Scientist: How does a small binder cover a patch of greasy side chains while accommodating the charged residues around it? That is the problem at this mostly helical site on a carrier domain-containing protein.

The target sequence, possibly one domain of that protein, is: MNTQLMIPQEREQLHSLIREKLECAEEIEDTTLVRELPGVDSMKLLRLLGAVELGFQVNLGFEAIPQVQTVRDIEHLICDSRERYASRAS

The starting 66-residue minibinder is: NKLSKEDKEIVSDFFQRRLSRLKKRYPGKSPKVIKELMKFFKKNPKNYSPEVLDFFFELIEKEANQ

The two are predicted to dock like this:
Amino acid sequence: MNTQLMIPQEREQLHSLIREKLECAEEIEDTTLVRELPGVDSMKLLRLLGAVELGFQVNLGFEAIPQVQTVRDIEHLICDSRERYASRAS
Amino acid sequence: NKLSKEDKEIVSDFFQRRLSRLKKRYPGKSPKVIKELMKFFKKNPKNYSPEVLDFFFELIEKEANQ
């Protein structure tokens, strides 16, 4: 079964990671601008992306940082990484 | 550099993974690998704090001097 898209359980897992790593008490929406959250900087984003890589077993790299504006962007990065990884499996 | 040890480890981990991918894409082409690393920061310099940028440049310089 191909699961390259995020299911609701995975989206909640991502939202929990975002709240933890960005130290955000607010509810997270797909359209939330992560860089506009209080106290968020590039280092917190790096910590978040590292946790995402571990939790979702993906490889994002540091070029992902400029692509992140909303929570949906992070979802897309995860899905794109899964798609790229699956198509390169030999 | 003012980054904590833990933050340096995170930045270094991201750097090494990207470096490894670039070395596989451009085997034996160290100047091209360095150019690709620098190109990333020229495009989006405001996405990183000065401390993070300084550390990335330290890592790039170390790689270039191998």

Colleague: Every structure and outcome here is a prediction, with no measured affinity behind it. The binder's first helix lies against target Met43, Leu46 and Leu49, and all three of its helices reach target Phe62. Each step changes the template, meaning the best binder so far, and is compared with it.

Scientist: What does Phe14Gly do?

Colleague: Predicted binding is weaker. In helix 1, the binder's Phe14 spans target Leu46, Leu49, Gly50, Gly61 and Phe62, and with glycine no reliable bound arrangement emerges. Removing the ring probably uncovers that surface, and glycine may also loosen the helix. Phe14 stays.

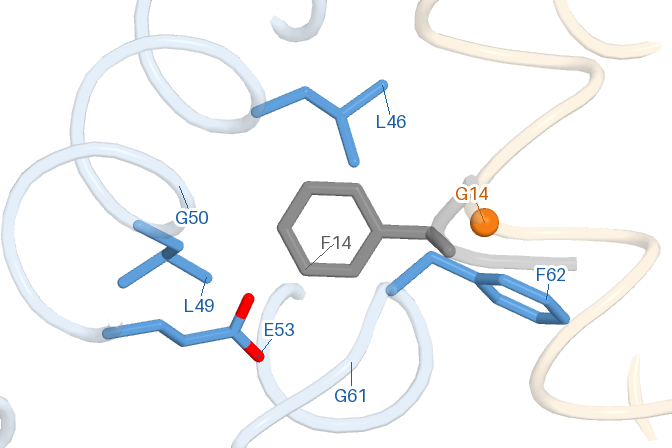
Phe14Gly, with the old side chain gray, the new residue orange, and target Leu46, Leu49, Gly50, Glu53, Gly61 and Phe62 blue. Only one of the repeated predictions is pictured each time, with dashes for its possible hydrogen bonds; a bond that most other predictions lack is treated as absent in the text.

Scientist: And Arg18Leu, a turn along that helix?

Colleague: Predicted affinity rises, and this becomes the template. Leucine gives up arginine's salt bridge to target Glu63 but still rests against target Phe62, whose ring may prefer a nonpolar neighbour. Elsewhere, binder Leu3 reaches target Met43, while binder Tyr48 loses its hydrogen bond to the target backbone.

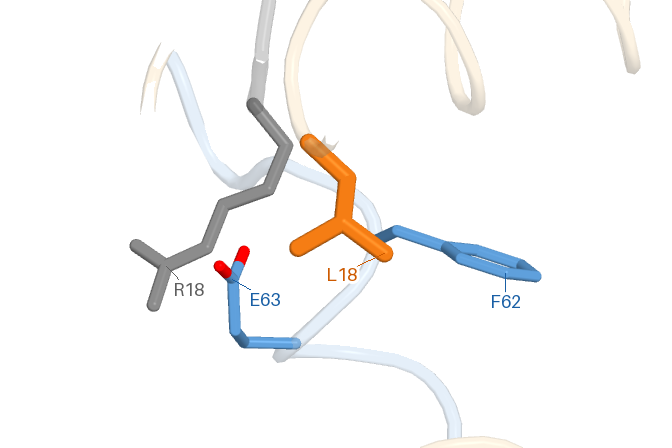
Arg18Leu beside target Phe62 and Glu63.

Scientist: What about Arg17Gln+Ser49Asp?

Colleague: Predicted binding is improved, so both carry forward. Gln17 gives up a salt bridge to target Glu53 and a hydrogen bond to target Asn59. In the binder's loop, Asp49 keeps the hydrogen bonds to target Ser42 and adds packing and a bond to its backbone. That may outweigh the like charge of nearby target Asp41, though neither change is isolated.

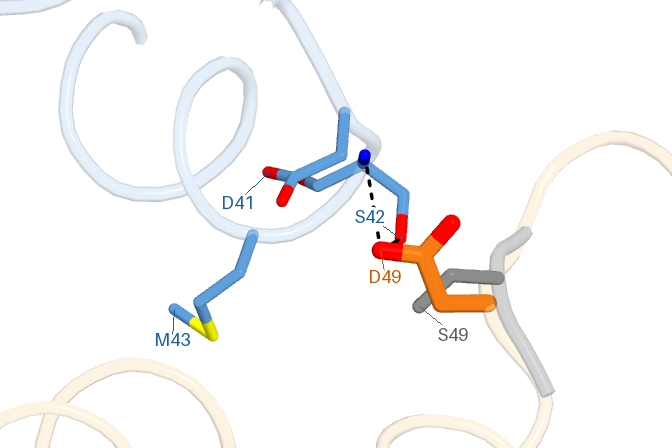
Ser49Asp with target Asp41, Ser42 and Met43.

Scientist: How does Leu3Ile+Val11Ala fare?

Colleague: The modelled interaction gets much weaker, and the template stands. Binder Leu3, near the chain's start, and Val11, in helix 1, both lean on target Met43, and neither replacement holds a steady contact. Binder Phe14 also loses target Gly50 and Glu53. The methionine may need side chains of the original reach and shape.

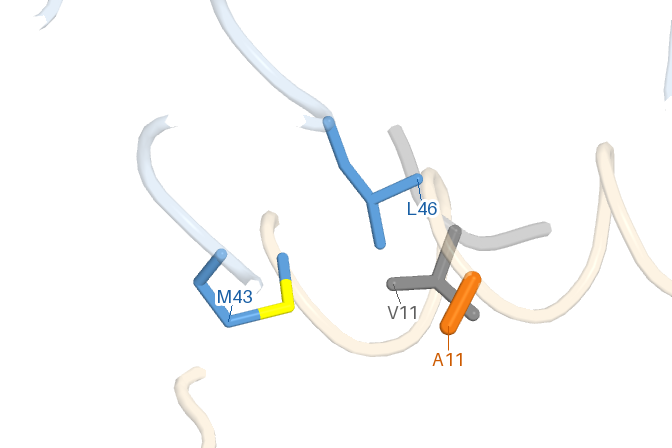
Val11Ala near target Met43 and Leu46.

Scientist: What comes of Lys29Arg+Pro31Ala+Tyr48Phe?

Colleague: Predicted binding is essentially unchanged, so none is adopted. Binder positions 29 and 31 make no lasting target contact before or after. Either ring at loop position 48 lies against target Phe62 and Ile65, suggesting that the hydroxyl adds little here.

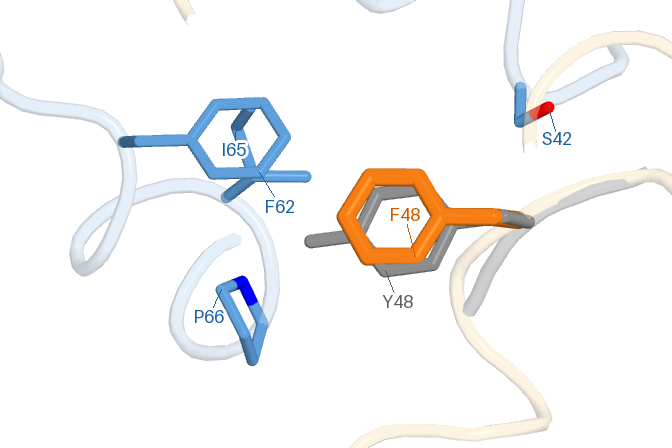
Tyr48Phe with target Ser42, Phe62, Ile65 and Pro66.

Scientist: And Lys35Leu+Asn47Tyr, both in helix 2?

Colleague: This pair is superior by the score and joins the template. Asn47 only grazes the target, whereas Tyr47 settles against target Pro66, and binder Tyr48 regains its hydrogen bond to the backbone of target Phe62. Aromatic rings sit well on proline, a plausible explanation, although Leu35 could contribute from outside the interface.

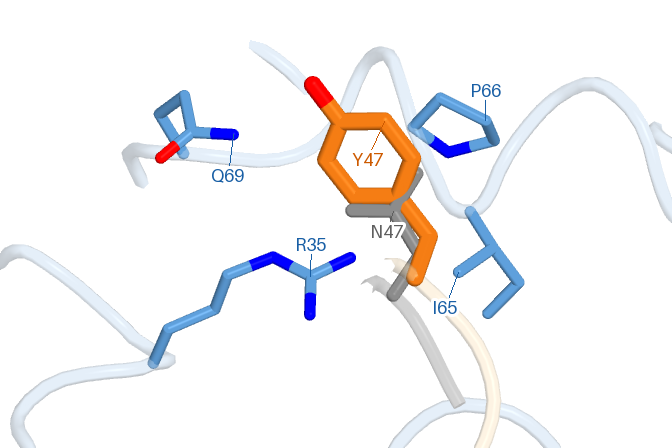
Asn47Tyr with target Arg35, Ile65, Pro66 and Gln69.

Scientist: What happens with Phe15Leu+Val52Tyr?

Colleague: Predicted affinity falls sharply, and both are dropped. Binder Phe15 only brushes target Phe62, while Val52, in helix 3, fits against target Met43 and Leu46. Tyrosine may be too bulky there, or Leu15 may disturb the binder's core, but the variant cannot be placed confidently enough to tell.

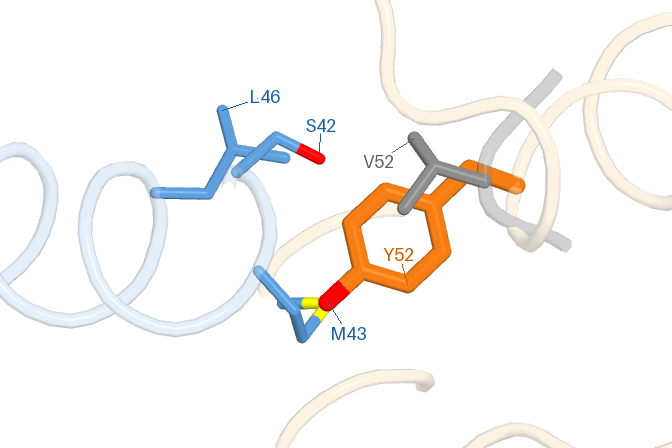
Val52Tyr laid onto the template's pose, with target Ser42, Met43 and Leu46.

Scientist: How about Phe14Trp+Asp49Gly?

Colleague: Predicted binding is greatly reduced, leaving the template as it is. Trp14 keeps most of phenylalanine's partners but loses target Gly50. Gly49 retains only its backbone hydrogen bond to target Ser42, losing the other bonds to target Ser42 and Met43. Contacts also shift elsewhere. An oversized ring, a less anchored loop, or both could be responsible.

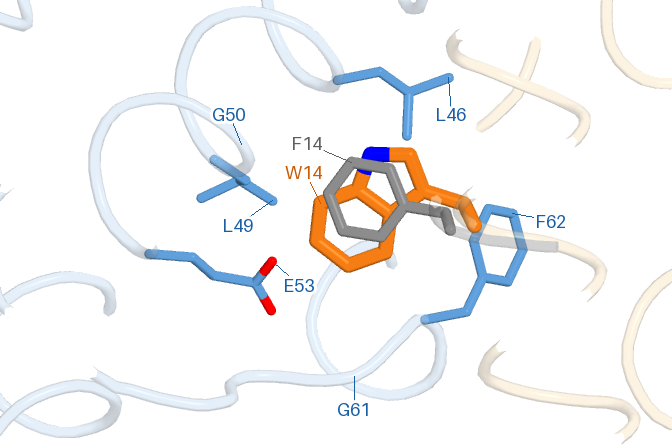
Phe14Trp against target Leu46, Leu49, Gly50, Glu53, Gly61 and Phe62.

Scientist: What does Val11Glu+Leu18Ala+Tyr47Phe give?

Colleague: It is far inferior by the score and is set aside, with no dependable bound structure. Glu11 would put a charge against nonpolar target Met43, Ala18 shortens a side chain near target Phe62, and Phe47 removes the hydroxyl from the ring on target Pro66. The charge is a reasonable suspect, but the effects cannot be separated.

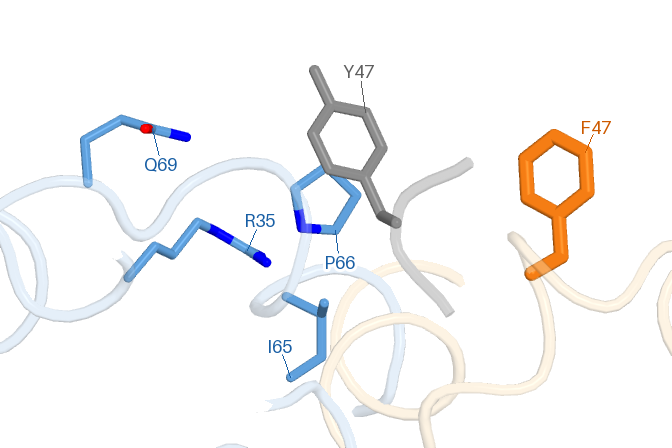
Tyr47Phe laid onto the template's pose, with target Arg35, Ile65, Pro66 and Gln69.

Scientist: And Glu6Asp+Val11Leu+Gln17Arg, all in helix 1?

Colleague: Predicted binding is much weaker, so none is kept. Arg17 restores the salt bridge to target Glu53, Leu11 still meets target Met43, and position 6 has no steady partner. However, binder Ile10 loses target Leu46, and binder Phe14 loses target Leu49 and Gly50. The longer side chains may nudge the helix off its seat.

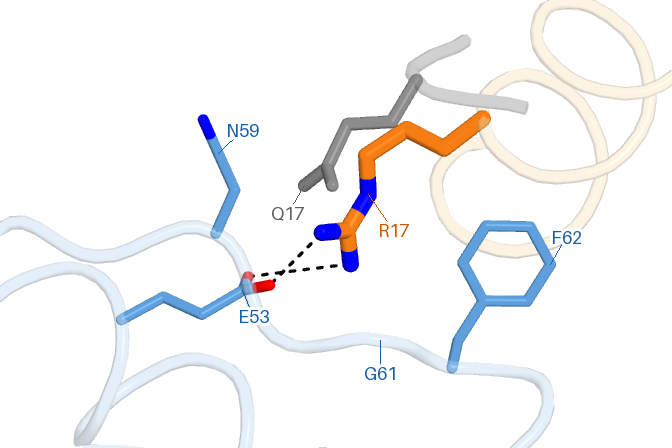
Gln17Arg with target Glu53, Asn59, Gly61 and Phe62.

Scientist: Where does Phe15Trp+Tyr48Phe lead?

Colleague: Predicted affinity falls, and the template holds. Trp15, like phenylalanine, hardly reaches target Phe62. Phe48 trades a hydrogen bond to that residue's backbone for packing against it. Since Tyr48Phe is tolerated in an earlier combination, crowding within the binder by Trp15 is plausible, but the contacts do not settle it.

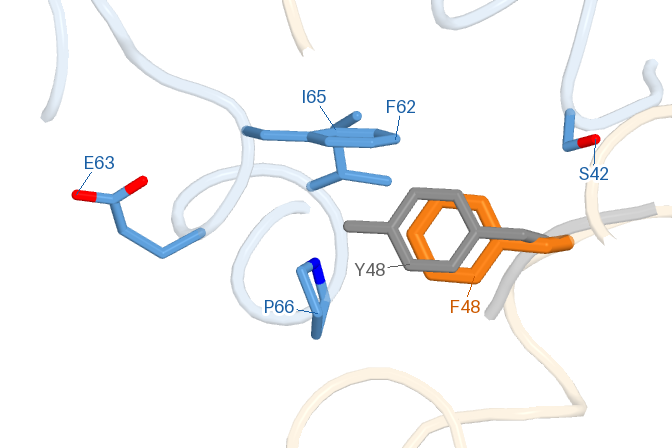
Tyr48Phe beside target Ser42, Phe62, Glu63, Ile65 and Pro66.

Scientist: What of Leu3Val+Tyr47Arg?

Colleague: The modelled interaction gets far weaker, and neither change survives. No trustworthy complex emerges, so the explanation rests on the old contacts: valine may fall short of target Met43, and flexible, charged arginine may be a poor substitute for a ring on target Pro66.

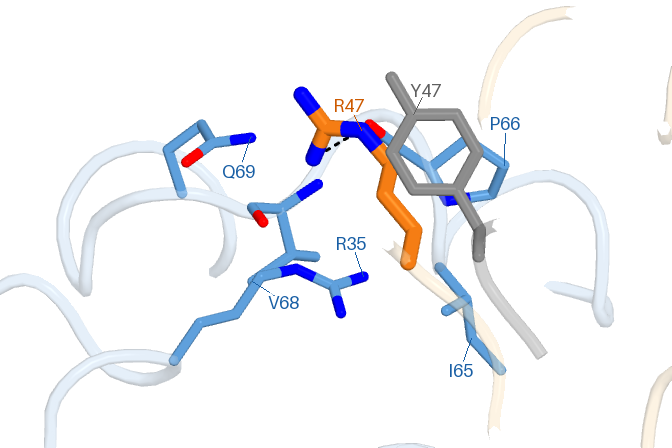
Tyr47Arg laid onto the template's pose, with target Arg35, Ile65, Pro66, Val68 and Gln69.

Scientist: How does Ser30His+Tyr48Phe+Phe56Leu compare?

Colleague: Predicted binding is stronger, making this the template. Phe48 loses the hydrogen bond but lies against target Phe62 and Ile65. Leu56, in helix 3, keeps contact with target Phe62, binder Tyr47 gains target Ile65, and position 30 stays off the interface. Tyr48Phe now appears in neutral, unfavorable and favorable steps, so its companions may decide the outcome.

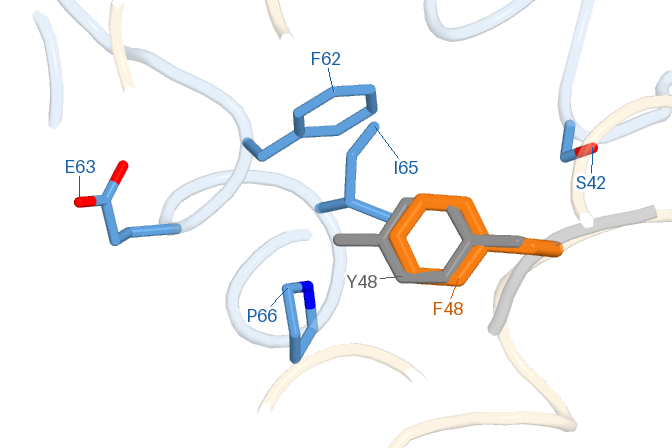
Tyr48Phe among target Ser42, Phe62, Glu63, Ile65 and Pro66.

Scientist: And Asn1Ser+Lys2Asn?

Colleague: Predicted affinity stays about level, and the template is retained. These positions at the binder's tip have no persistent target contact in either form.

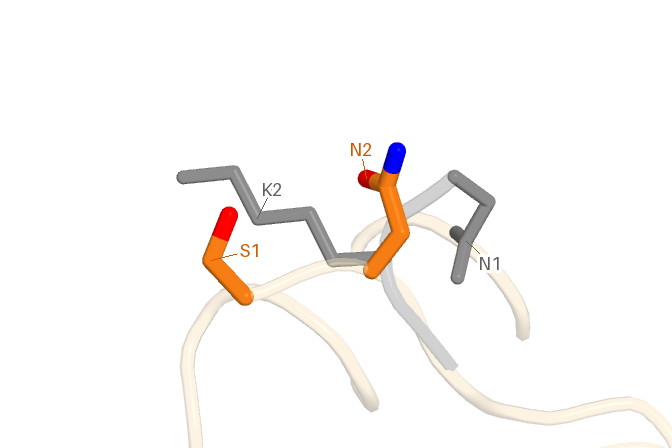
Asn1Ser+Lys2Asn, with the old binder laid onto the new pose and no target residue close enough to draw.

Scientist: What follows from Phe14Val+Gln17Leu?

Colleague: Predicted binding is sharply reduced, and the pair is discarded. Val14 still reaches target Leu46, Gly61 and Phe62 but misses Leu49, Gly50 and Glu53. Leu17 cannot make glutamine's hydrogen bond to target Glu53. Those losses probably outweigh a new contact between binder Phe40 and target Pro66.

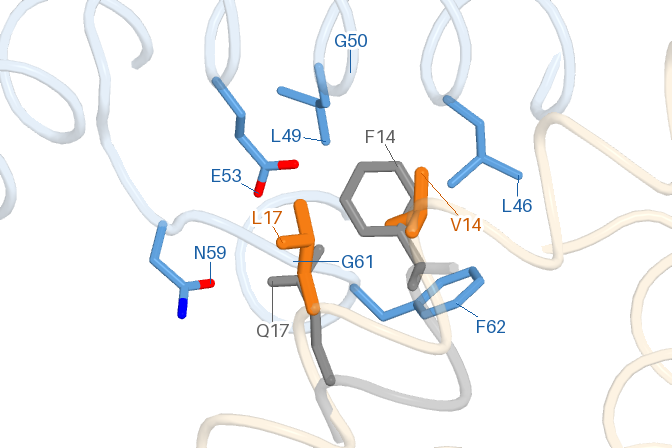
Phe14Val+Gln17Leu with target Leu46, Leu49, Gly50, Glu53, Asn59, Gly61 and Phe62.

Scientist: What about Lys23Glu+Pro45Ala+Leu56Val?

Colleague: The modelled interaction gets stronger, and all three enter the template. Val56 still meets target Phe62, while positions 23 and 45 have no steady target partner. Binder Asp49 gains packing against target Asp41 and a hydrogen bond to the backbone of target Met43, though binder Tyr47 loses target Ile65. Removing proline from helix 2 might let the nearby loop settle, but no variant isolates that.

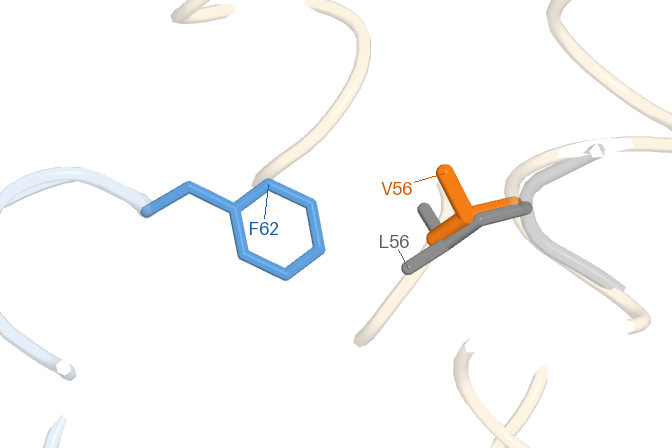
Leu56Val beside target Phe62.

Scientist: And Asp7Gln+Phe14Met+Arg21Gln?

Colleague: That is inferior by the score and is not carried forward. Helix 1 loses two salt bridges, from Asp7 to target Arg47 and from Arg21 to target Glu63, and Met14 misses target Gly50 and Glu53. New contacts, including a bridge from binder Glu6 to target Arg47, apparently do not compensate.

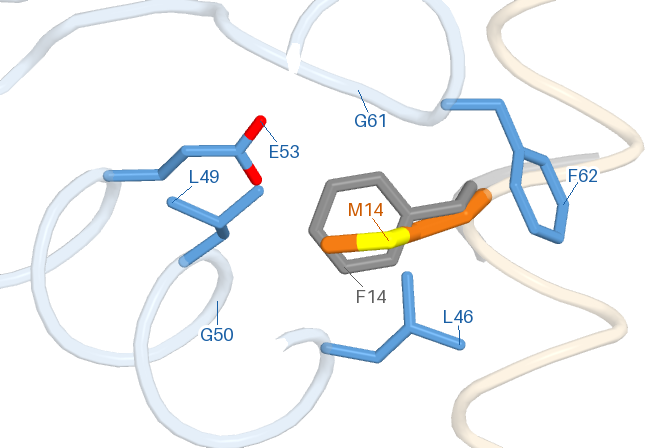
Phe14Met against target Leu46, Leu49, Gly50, Glu53, Gly61 and Phe62.

Scientist: How does Leu3Val+Asp7Phe+Phe48Tyr do?

Colleague: Predicted affinity falls steeply, so the template remains. Phe7 still touches target Met43 but cannot pair with target Arg47, and binder positions 3 and 11 both lose that methionine. Tyr48 recovers its hydrogen bond to the backbone of target Phe62, seemingly too little to offset the disruption around helix 1.

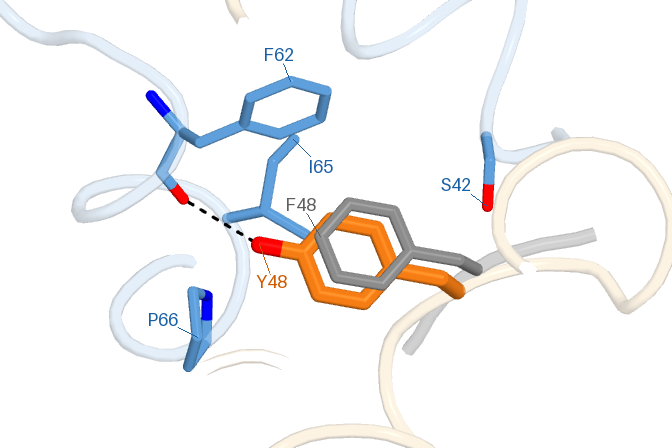
Phe48Tyr with target Ser42, Phe62, Ile65 and Pro66.

Scientist: What does Gln17His+Phe41Ala+Val56Leu do?

Colleague: Predicted binding is far weaker, and none is adopted. His17 loses the hydrogen bond to target Glu53, and Ala41, in helix 2, no longer reaches target Phe62. Leu56 keeps its contact and features in an earlier template, so the other two changes are likelier causes.

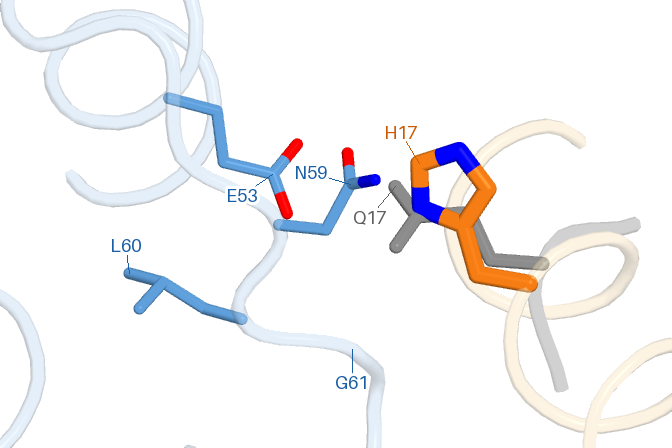
Gln17His near target Glu53, Asn59, Leu60 and Gly61.

Scientist: Which design is best overall?

Colleague: The template left by Lys23Glu+Pro45Ala+Leu56Val, whose predicted binding is far stronger than the starting design's, with a confidently modelled interface. Relative to the start, it carries Arg17Gln+Arg18Leu+Lys23Glu+Ser30His+Lys35Leu+Pro45Ala+Asn47Tyr+Tyr48Phe+Ser49Asp+Phe56Val.

Its sequence is: NKLSKEDKEIVSDFFQQLLSRLEKRYPGKHPKVILELMKFFKKNAKYFDPEVLDFVFELIEKEANQ

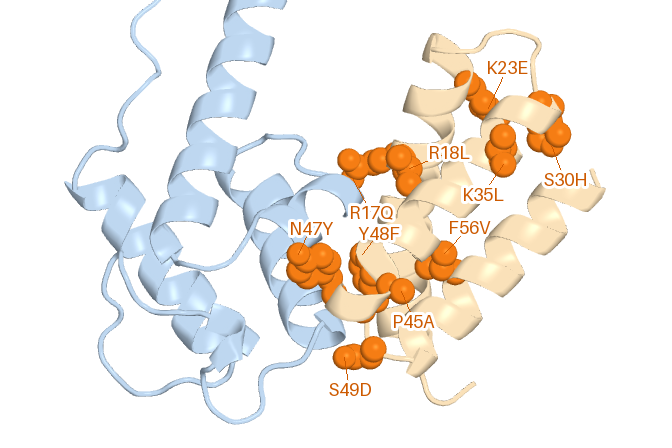
The whole final complex, with the target pale blue, the binder pale orange and side chains that differ from the start as orange spheres.

Scientist: So what does this target want from a binder?

Colleague: The predictions favor closely fitted nonpolar contacts. Binder Phe14 covers the surface from target Leu46 to Phe62, and binder Leu3, Ile10, Val11 and Val52 gather around target Met43. Binder Leu18, Phe40, Phe41 and Phe48 surround target Phe62, with valine sufficient at position 56, and binder Tyr47 covers target Pro66.

Among polar contacts, they favor binder Asp49 hydrogen bonding to target Ser42 and the Met43 backbone, Gln17 bonding to target Glu53, and salt bridges from Asp7 to target Arg47 and from Arg21 to target Glu63.

They argue against replacing binder Phe14 with anything tried, smaller or larger. They also disfavor altering Leu3 or Val11, removing those salt bridges, trimming Phe41 or Asp49, and placing arginine at 47 or tyrosine at 52. Most of these cautions come from combined changes, so they say more about preserving each patch than about any single residue.